# Designing a minibinder against a dirigent protein

The target is a dirigent protein from *Fragilariopsis cylindrus* CCMP1102.

Target sequence: MMFHYYAVLAIAALSCSSTRFGVVNAQIVGQFSLEFTAVFKPAGIAQKLFTELSDPETSILQGSILSTSGLIYDPNNVAIKEVAGQFAGGVQPFLNPPDISADGTIDGQCTATSVNEEEGKILAHSCFFNICAIEADDCINFYSGSPFVYAPALDQNQLPPSYPGTIIGGTGVFEGIEGSVEVITVAGREFTSQTSSSGDIAQRIFLNTNFEFLERRKI

Starting binder sequence: MPRRMTDDEFERMLVRMRMSHKNHPEHIRNADGKPATEEDFEALRENYVAELYPDGKVMLIRKDEA

Modelled complex:
């Protein structure tokens, strides 16, 4: 009895010899990339300045911290519209529909790494961001510079140029993720207040990852 | 080294694949070489499991072959 099953299995193995290799390249091929709009409301943005040790009334921009907490959306659900007021870019984001649910969260910390103290301008930040799904520990961590928006003193409607970044890693379903990021600021907050500000920061964020989707098939 | 995703993890990954596909339909293709359809994603959810490899490959495996 056992030899009859063995002989049948051996014949089947010979006729399907390639299946013993385990994995066959899938006919379905997928590359994973993401694109979303991050929206940071004023309550989710905090800036902290250092002071000089010899003069605590003198604020220092170098090394100052900008902390951000925001929500991510499908780009098609965030309209960028012209508005009155002194907002960088002359625009602000609007959800469409207004009650659309976010797809996740984004939290960040930026350190001012290049400044012009005489002009009171921050020229560059170094930023760490963490994007997470709303209901899980599925996060993508990335490093990016200069998603912080100031308008120049002479041109108060200007947005910063786009900034590249690097995916540092991920958690949950994103364990092992690597790749690149591009951040484009598409709306900035009010640029004339040193204390409290109004308006949202909106950023388009593009992630290109090493993740590939392959289907295993038996032959 | 590869890790089997739980069904809940795979469902969450499929949400992200749909988002990626919506942004870039050309990046996820079916067996005919055309952009994946909603039927293709539902078939993945219903009939497949996934293994995540350390290098970022997400191997889709039919349940009847897993």
């Amino acid at each position: 009895m056992m030899f009859h099953y063995y002989a049948v299995l051996a014949i089947a193995a010979l006729s399907c010899s390639s299946t013993r290799f385990g994995v066959v390249n899938a006919q379905i091929v997928g590359q994973f990339s993401l694109e979303f709009t991050a929206v940071f409301k004023p309550a989710g943005i905090a800036q902290k300045l250092f002071t000089e040790l010899s003069d605590p009334e003198t604020s220092i921009l170098q090394g100052s911290i900008l902390s951000t907490s925001g929500l991510i959306y499908d780009p098609n659900n965030v309209a960028i519209k012209e508005v009155a007021g002194q907002f960088a870019g002359g625009v602000q984001p609007f959800l469409n529909p207004p009650d659309i649910s976010a797809d996740g969260t984004i939290d960040g910390q930026c350190t001012a790494t290049s400044v012009n103290e005489e002009e009171g301008k921050i020229l560059a930040h170094s930023c760490f961001f963490n994007i997470c799904a709303i209901e899980a520990d599925d996060c993508i961590n990335f490093y990016s510079g200069s998603p912080f928006v100031y308008a120049p003193a002479l041109d108060q409607n200007q947005l910063p140029p786009s900034y590249p970044g690097t995916i540092i890693g991920g958690t949950g379903v994103f364990e092992g993720i690597e790749g690149s990021v591009e951040v484009i600021t598409v709306a900035g907050r009010e640029f004339t207040s040193q204390t409290s500000s109004s308006g949202d920061i909106a950023q388009r964020i593009f992630l290109n990852t090493n993740f590939e989707f392959l289907e295993r098939r038996k032959i | 080294m590869p890790r089997r995703m739980t069904d809940d993890e795979f469902e969450r990954m499929l949400v992200r694949m749909r988002m990626s596909h919506k942004n870039h339909p050309e990046h996820i293709r079916n067996a005919d070489g055309k952009p994946a359809t909603e039927e293709d994603f539902e078939a993945l959810r219903e009939n497949y499991v996934a293994e995540l490899y350390p290098d970022g490959k997400v191997m889709l495996i039919r349940k009847d072959e897993a």

None of these binders has been made or tested; all structures and binding effects are predictions.

## Helix 1 and the following loop

Q: Does the N23H design bind the target more tightly or more loosely than the starting binder, our first baseline?

A: More tightly, by prediction. Binder N23, in helix 1, rests against target E35 and hydrogen-bonds to its backbone. Histidine trades that bond for one to target D74 and lies against both E35 and P75. A polar ring plausibly suits this acidic patch by combining packing with hydrogen bonding. N23H joins the baseline.

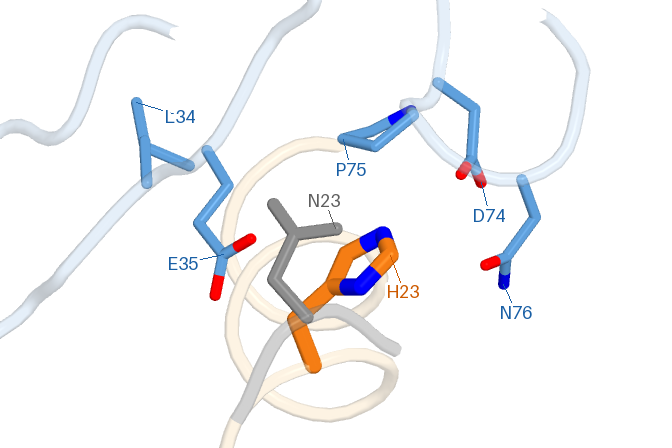
N23H, with the old side chain in gray, the new one in orange, and target residues including E35, D74 and P75 in blue. The close-ups each come from a single predicted structure, whose polar contacts are dashed; the text counts only contacts that most of the models share.

Q: Does S20Q+E26D+H27K strengthen the binder's hold on the target?

A: No, predicted binding gets much weaker. In helix 1, Q20 keeps serine's contacts with target F32 and S33 and adds a hydrogen bond to the Q31 backbone. In the loop, K27 forms a backbone bond with target Q31, which H27 only grazes, while neither E26 nor D26 steadily engages the target. These contacts do not explain the loss.

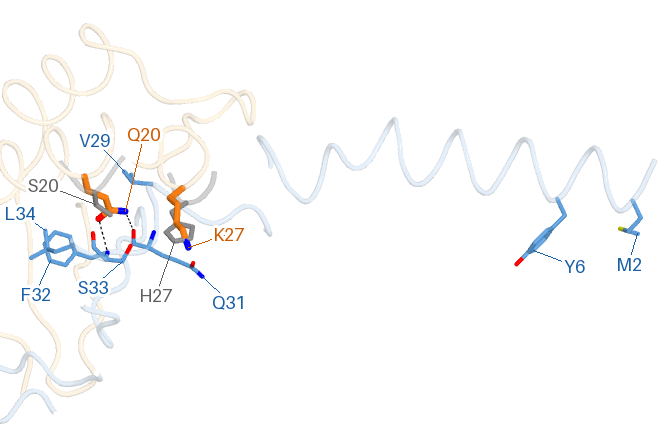
S20Q and H27K near target Q31, F32 and S33.

Q: Would the E9L+H27E design bind better or worse than the baseline?

A: Far worse, in the prediction. Baseline E9, in helix 1, leans on target V173, and H27 skims the target around Q31. The new design cannot be placed reliably on the target, so its contacts are unknown and neither replacement can be singled out.

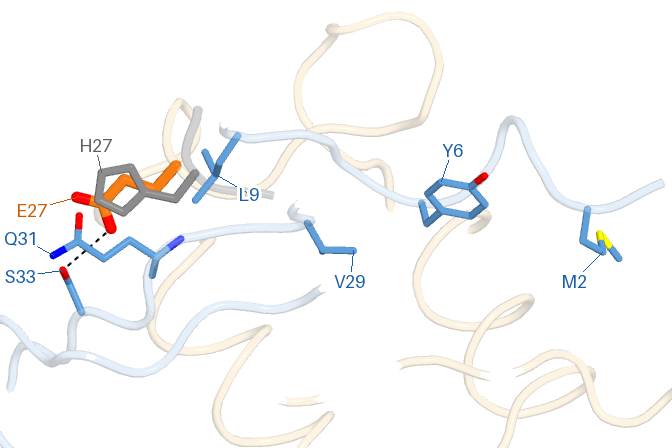
H27E with target V29, Q31 and S33.

## Helix 1 and strand 2 around the target's phenylalanines

Q: Does R16A+V58I strengthen binding to the target?

A: Yes, it strengthens predicted binding. In helix 1, A16 meets target F32 and F174, as arginine does. In strand 2, I58 preserves valine's packing against target F211 and F213 and its backbone bonds to E212 and L214. Nearby, binder R12 and V15 gain contact with target I134, while M5 and E9 leave V173. Removing a charge from an aromatic surface may help, as may the larger isoleucine, but their effects cannot be separated. Both enter the baseline.

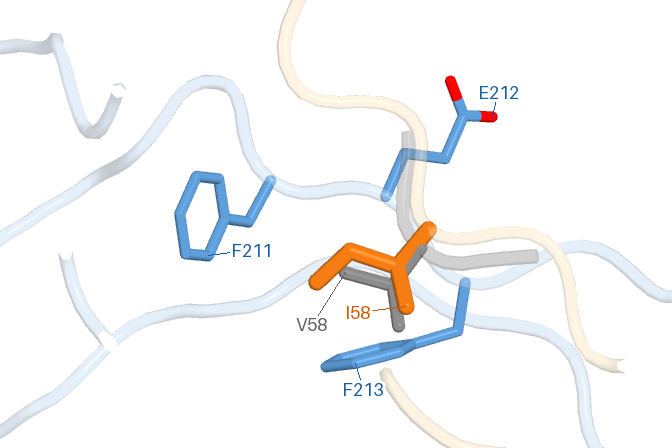
V58I beside target F211, E212 and F213.

Q: Does M17F+A31Q+G56V make the binder hold more tightly or more loosely?

A: Much more loosely, as modelled. In helix 1, F17 adds target F32 to methionine's contact with F213. In the loop, binder Q31 keeps alanine's backbone bond to target Q27 but loses N25 and A26. In strand 2, V56 retains glycine's backbone bond to target E212 and presses against G176, N210 and F211. Binder M13 loses target F213 and binder L52 loses F211, so the added bulk may disrupt existing packing.

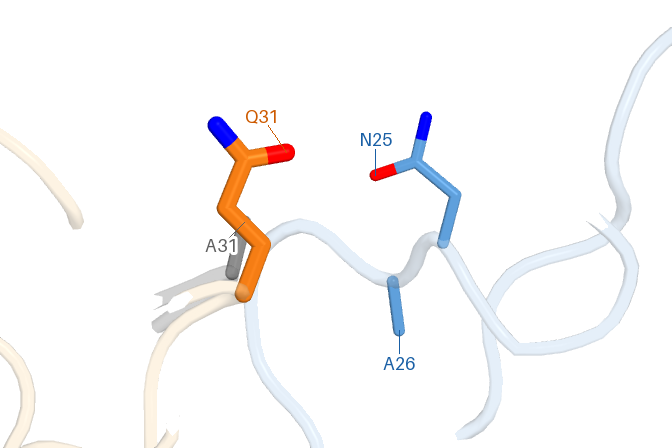
A31Q next to target N25 and A26.

Q: Does R12S+G56W strengthen the binder's grip?

A: No, computed binding is far weaker. Binder R12, in helix 1, forms a salt bridge with target D138 and lies along I134, E135 and V173, while G56 pairs with the target's E212 backbone. No dependable arrangement emerges for the new design. Serine cannot form that salt bridge and tryptophan may crowd the paired strands, but either cause is conjecture.

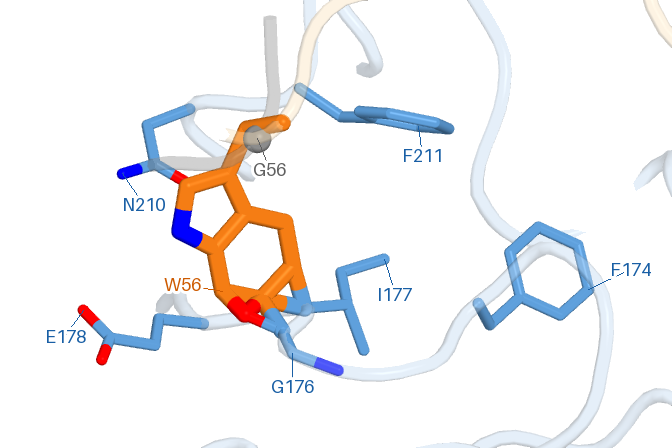
G56W with target G176, N210 and F211.

## The D74 patch, the hydrophobic center and the flanks

Q: Would the K22L design bind better or worse than the baseline?

A: Worse, by prediction. Binder K22, in helix 1, lies against target D74 and forms a salt bridge with it. Leucine only brushes D74, suggesting that the positive charge matters here.

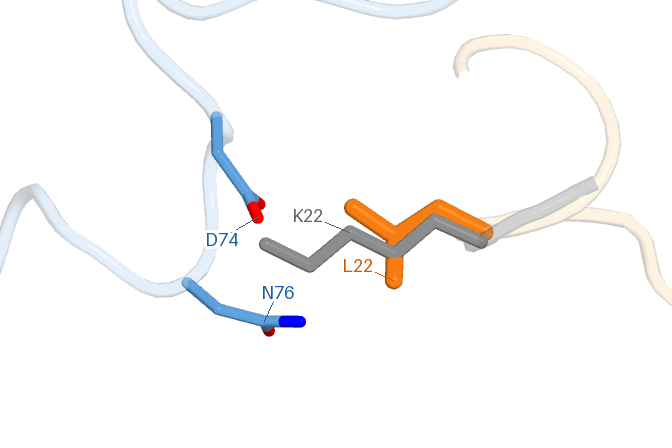
K22L near target D74 and N76.

Q: Does M13W strengthen binding?

A: No, modelled binding gets weaker. Binder M13, in helix 1, nestles against target V173, F211 and F213. Tryptophan keeps these partners and also reaches F32 and F174, while binder H24 loses a hydrogen bond to target E35. Flexible methionine may fit this surface better than a rigid ring, even one that touches more of it.

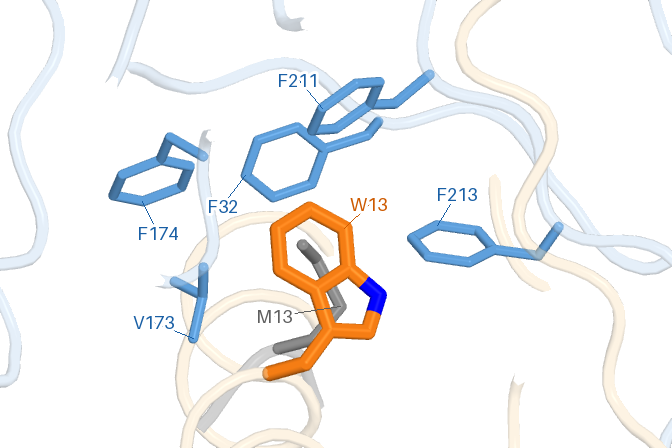
M13W among target F32, V173, F174, F211 and F213.

Q: Does the A31S design bind more tightly or more loosely than the baseline?

A: Neither; it is expected to bind about as well. Binder A31 touches target N25 and makes backbone bonds with A26 and Q27. Serine retains only the Q27 bond, so the others seem dispensable in this design. The baseline keeps alanine.

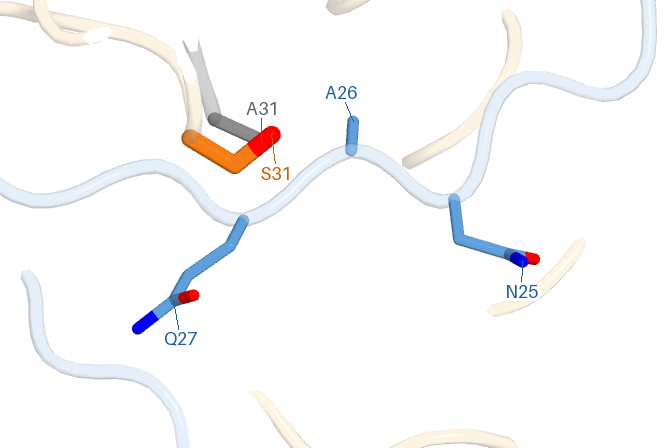
A31S alongside target N25, A26 and Q27.

Q: Does M13F+H23Y+F41A strengthen the hold on the target?

A: No, predicted binding falls sharply. Binder F13 adds target F32 to methionine's partners. Y23 stays against target E35 and P75 but lacks histidine's hydrogen bond to D74. In helix 2, A41 gives up phenylalanine's contact with target I28. The binder also shifts position, and any of the replacements could contribute.

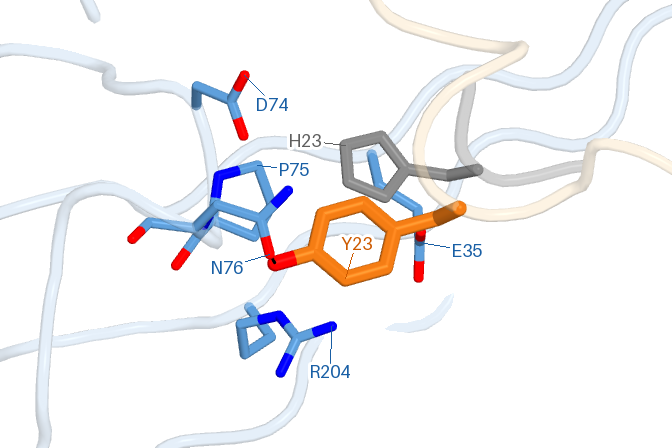
H23Y with target E35, D74 and P75.

Q: Would the M59E design bind better or worse?

A: Neither; the prediction is about the same. In strand 2, M59 rests on target L214 and R216. Glutamate leaves L214 but adds a salt bridge with R216, perhaps an even exchange of nonpolar contact for charge pairing. The baseline is unchanged.

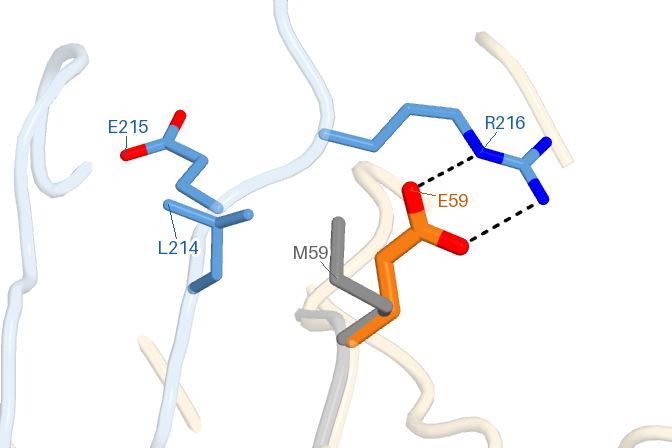
M59E beside target L214, E215 and R216.

Q: Does M13F+K22H strengthen binding to the target?

A: No, computed binding weakens. Binder F13 meets the same target residues as methionine, while H22 exchanges lysine's salt bridge for hydrogen bonds to target D74 and N76. This fits the earlier results for a ring at position 13 and a lost charge at 22, without showing which matters more.

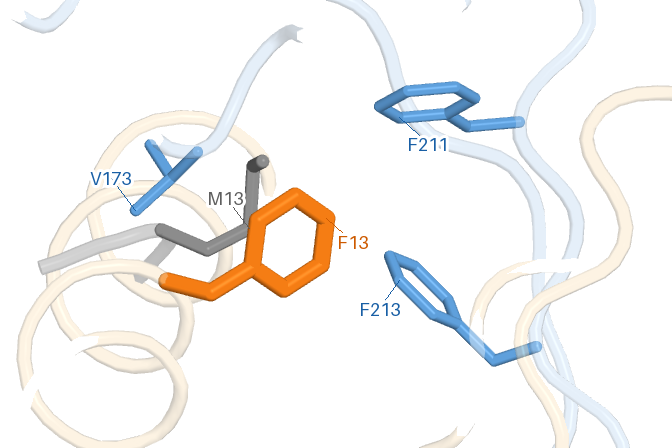
M13F against target V173, F211 and F213.

Q: Is binding tighter or looser with K22M+H23F+I61V?

A: Far looser, as predicted. Binder M22 hardly reaches target D74, losing the salt bridge. F23 sits against target E35, D74 and P75 but cannot supply histidine's hydrogen bond. In strand 2, V61 touches target R216 just as isoleucine does. Depriving D74 of these polar partners is a likely cause, though no replacement is isolated.

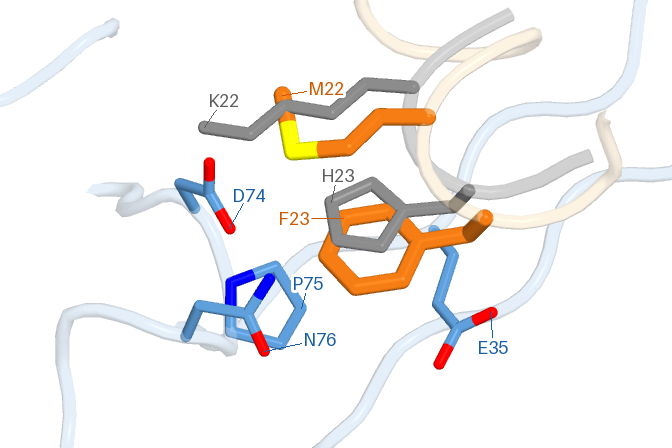
H23F and K22M near target E35, D74, P75 and N76.

## Helix 1 near D103, the loop and the paired strands

Q: Does M19Y+I28L+M59E strengthen the binder's hold?

A: Yes, modelled binding strengthens. In helix 1, M19 touches target F36, D103 and I134. Tyrosine stays on D103 and hydrogen-bonds to it and to the D74 backbone, so its hydroxyl may suit this polar spot. Binder I28, in the loop, touches the target's own I28, and leucine extends that contact to G30 and F213. E59 rests on target R216, here without a salt bridge.

Since M59E alone changes little, the gain probably involves M19Y, I28L or both. All three enter the baseline.

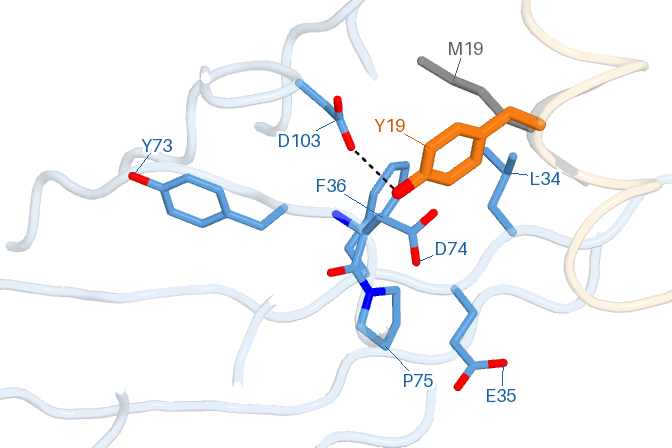
M19Y with target F36, D74 and D103.

Q: Would the I58L+R62F design bind better or worse than this baseline?

A: Far worse, according to the prediction. Both positions lie in strand 2. L58 retains isoleucine's packing against target F211 and F213 and its backbone bonds. F62 settles against target V24, which arginine only skims. The contacts offer no clear explanation, and neither replacement is kept.

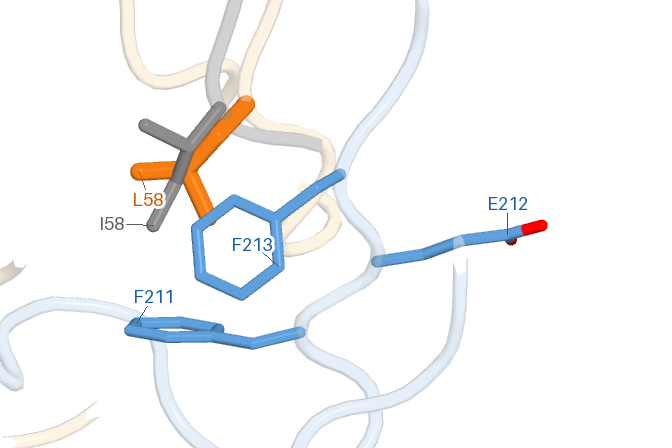
I58L beside target F211, E212 and F213.

## The whole interface

The best design carries R16A+M19Y+N23H+I28L+V58I+M59E and is predicted to bind far better than the starting binder.

Final sequence: MPRRMTDDEFERMLVAMRYSHKHHPEHLRNADGKPATEEDFEALRENYVAELYPDGKIELIRKDEA

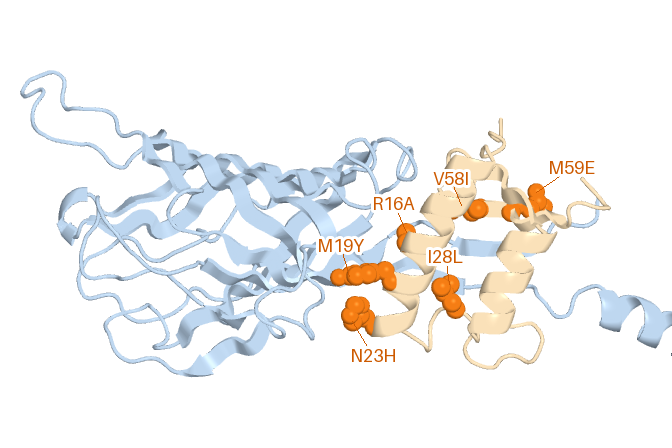
The final complex, with the target in pale blue, the binder in pale orange and the side chains that differ from the start as orange spheres.

The predictions favor nonpolar, nonaromatic side chains against target F32, V173, F174, F211 and F213, supplied by binder M13, A16, M17, L28 and I58. Alongside them, binder G56, I58 and L60 pair through their backbones with target E212, L214 and R216, and binder F41 and L44 help cover target I28.

At the acidic residues, the predictions favor charged or hydrogen-bonding partners: binder K22 and H23 for target D74, Y19 for D103, and R12 for D138. The evidence is clearest for K22 and H23, each isolated by a single replacement. Binder position 31 tolerates serine, and 59 tolerates glutamate.

The predictions argue against an aromatic ring at binder position 13 and against removing the polar partners of target D74. Bulk at 56, replacements of H27, and the loss of R12 or F41 also deserve caution, although these appear only in combined designs.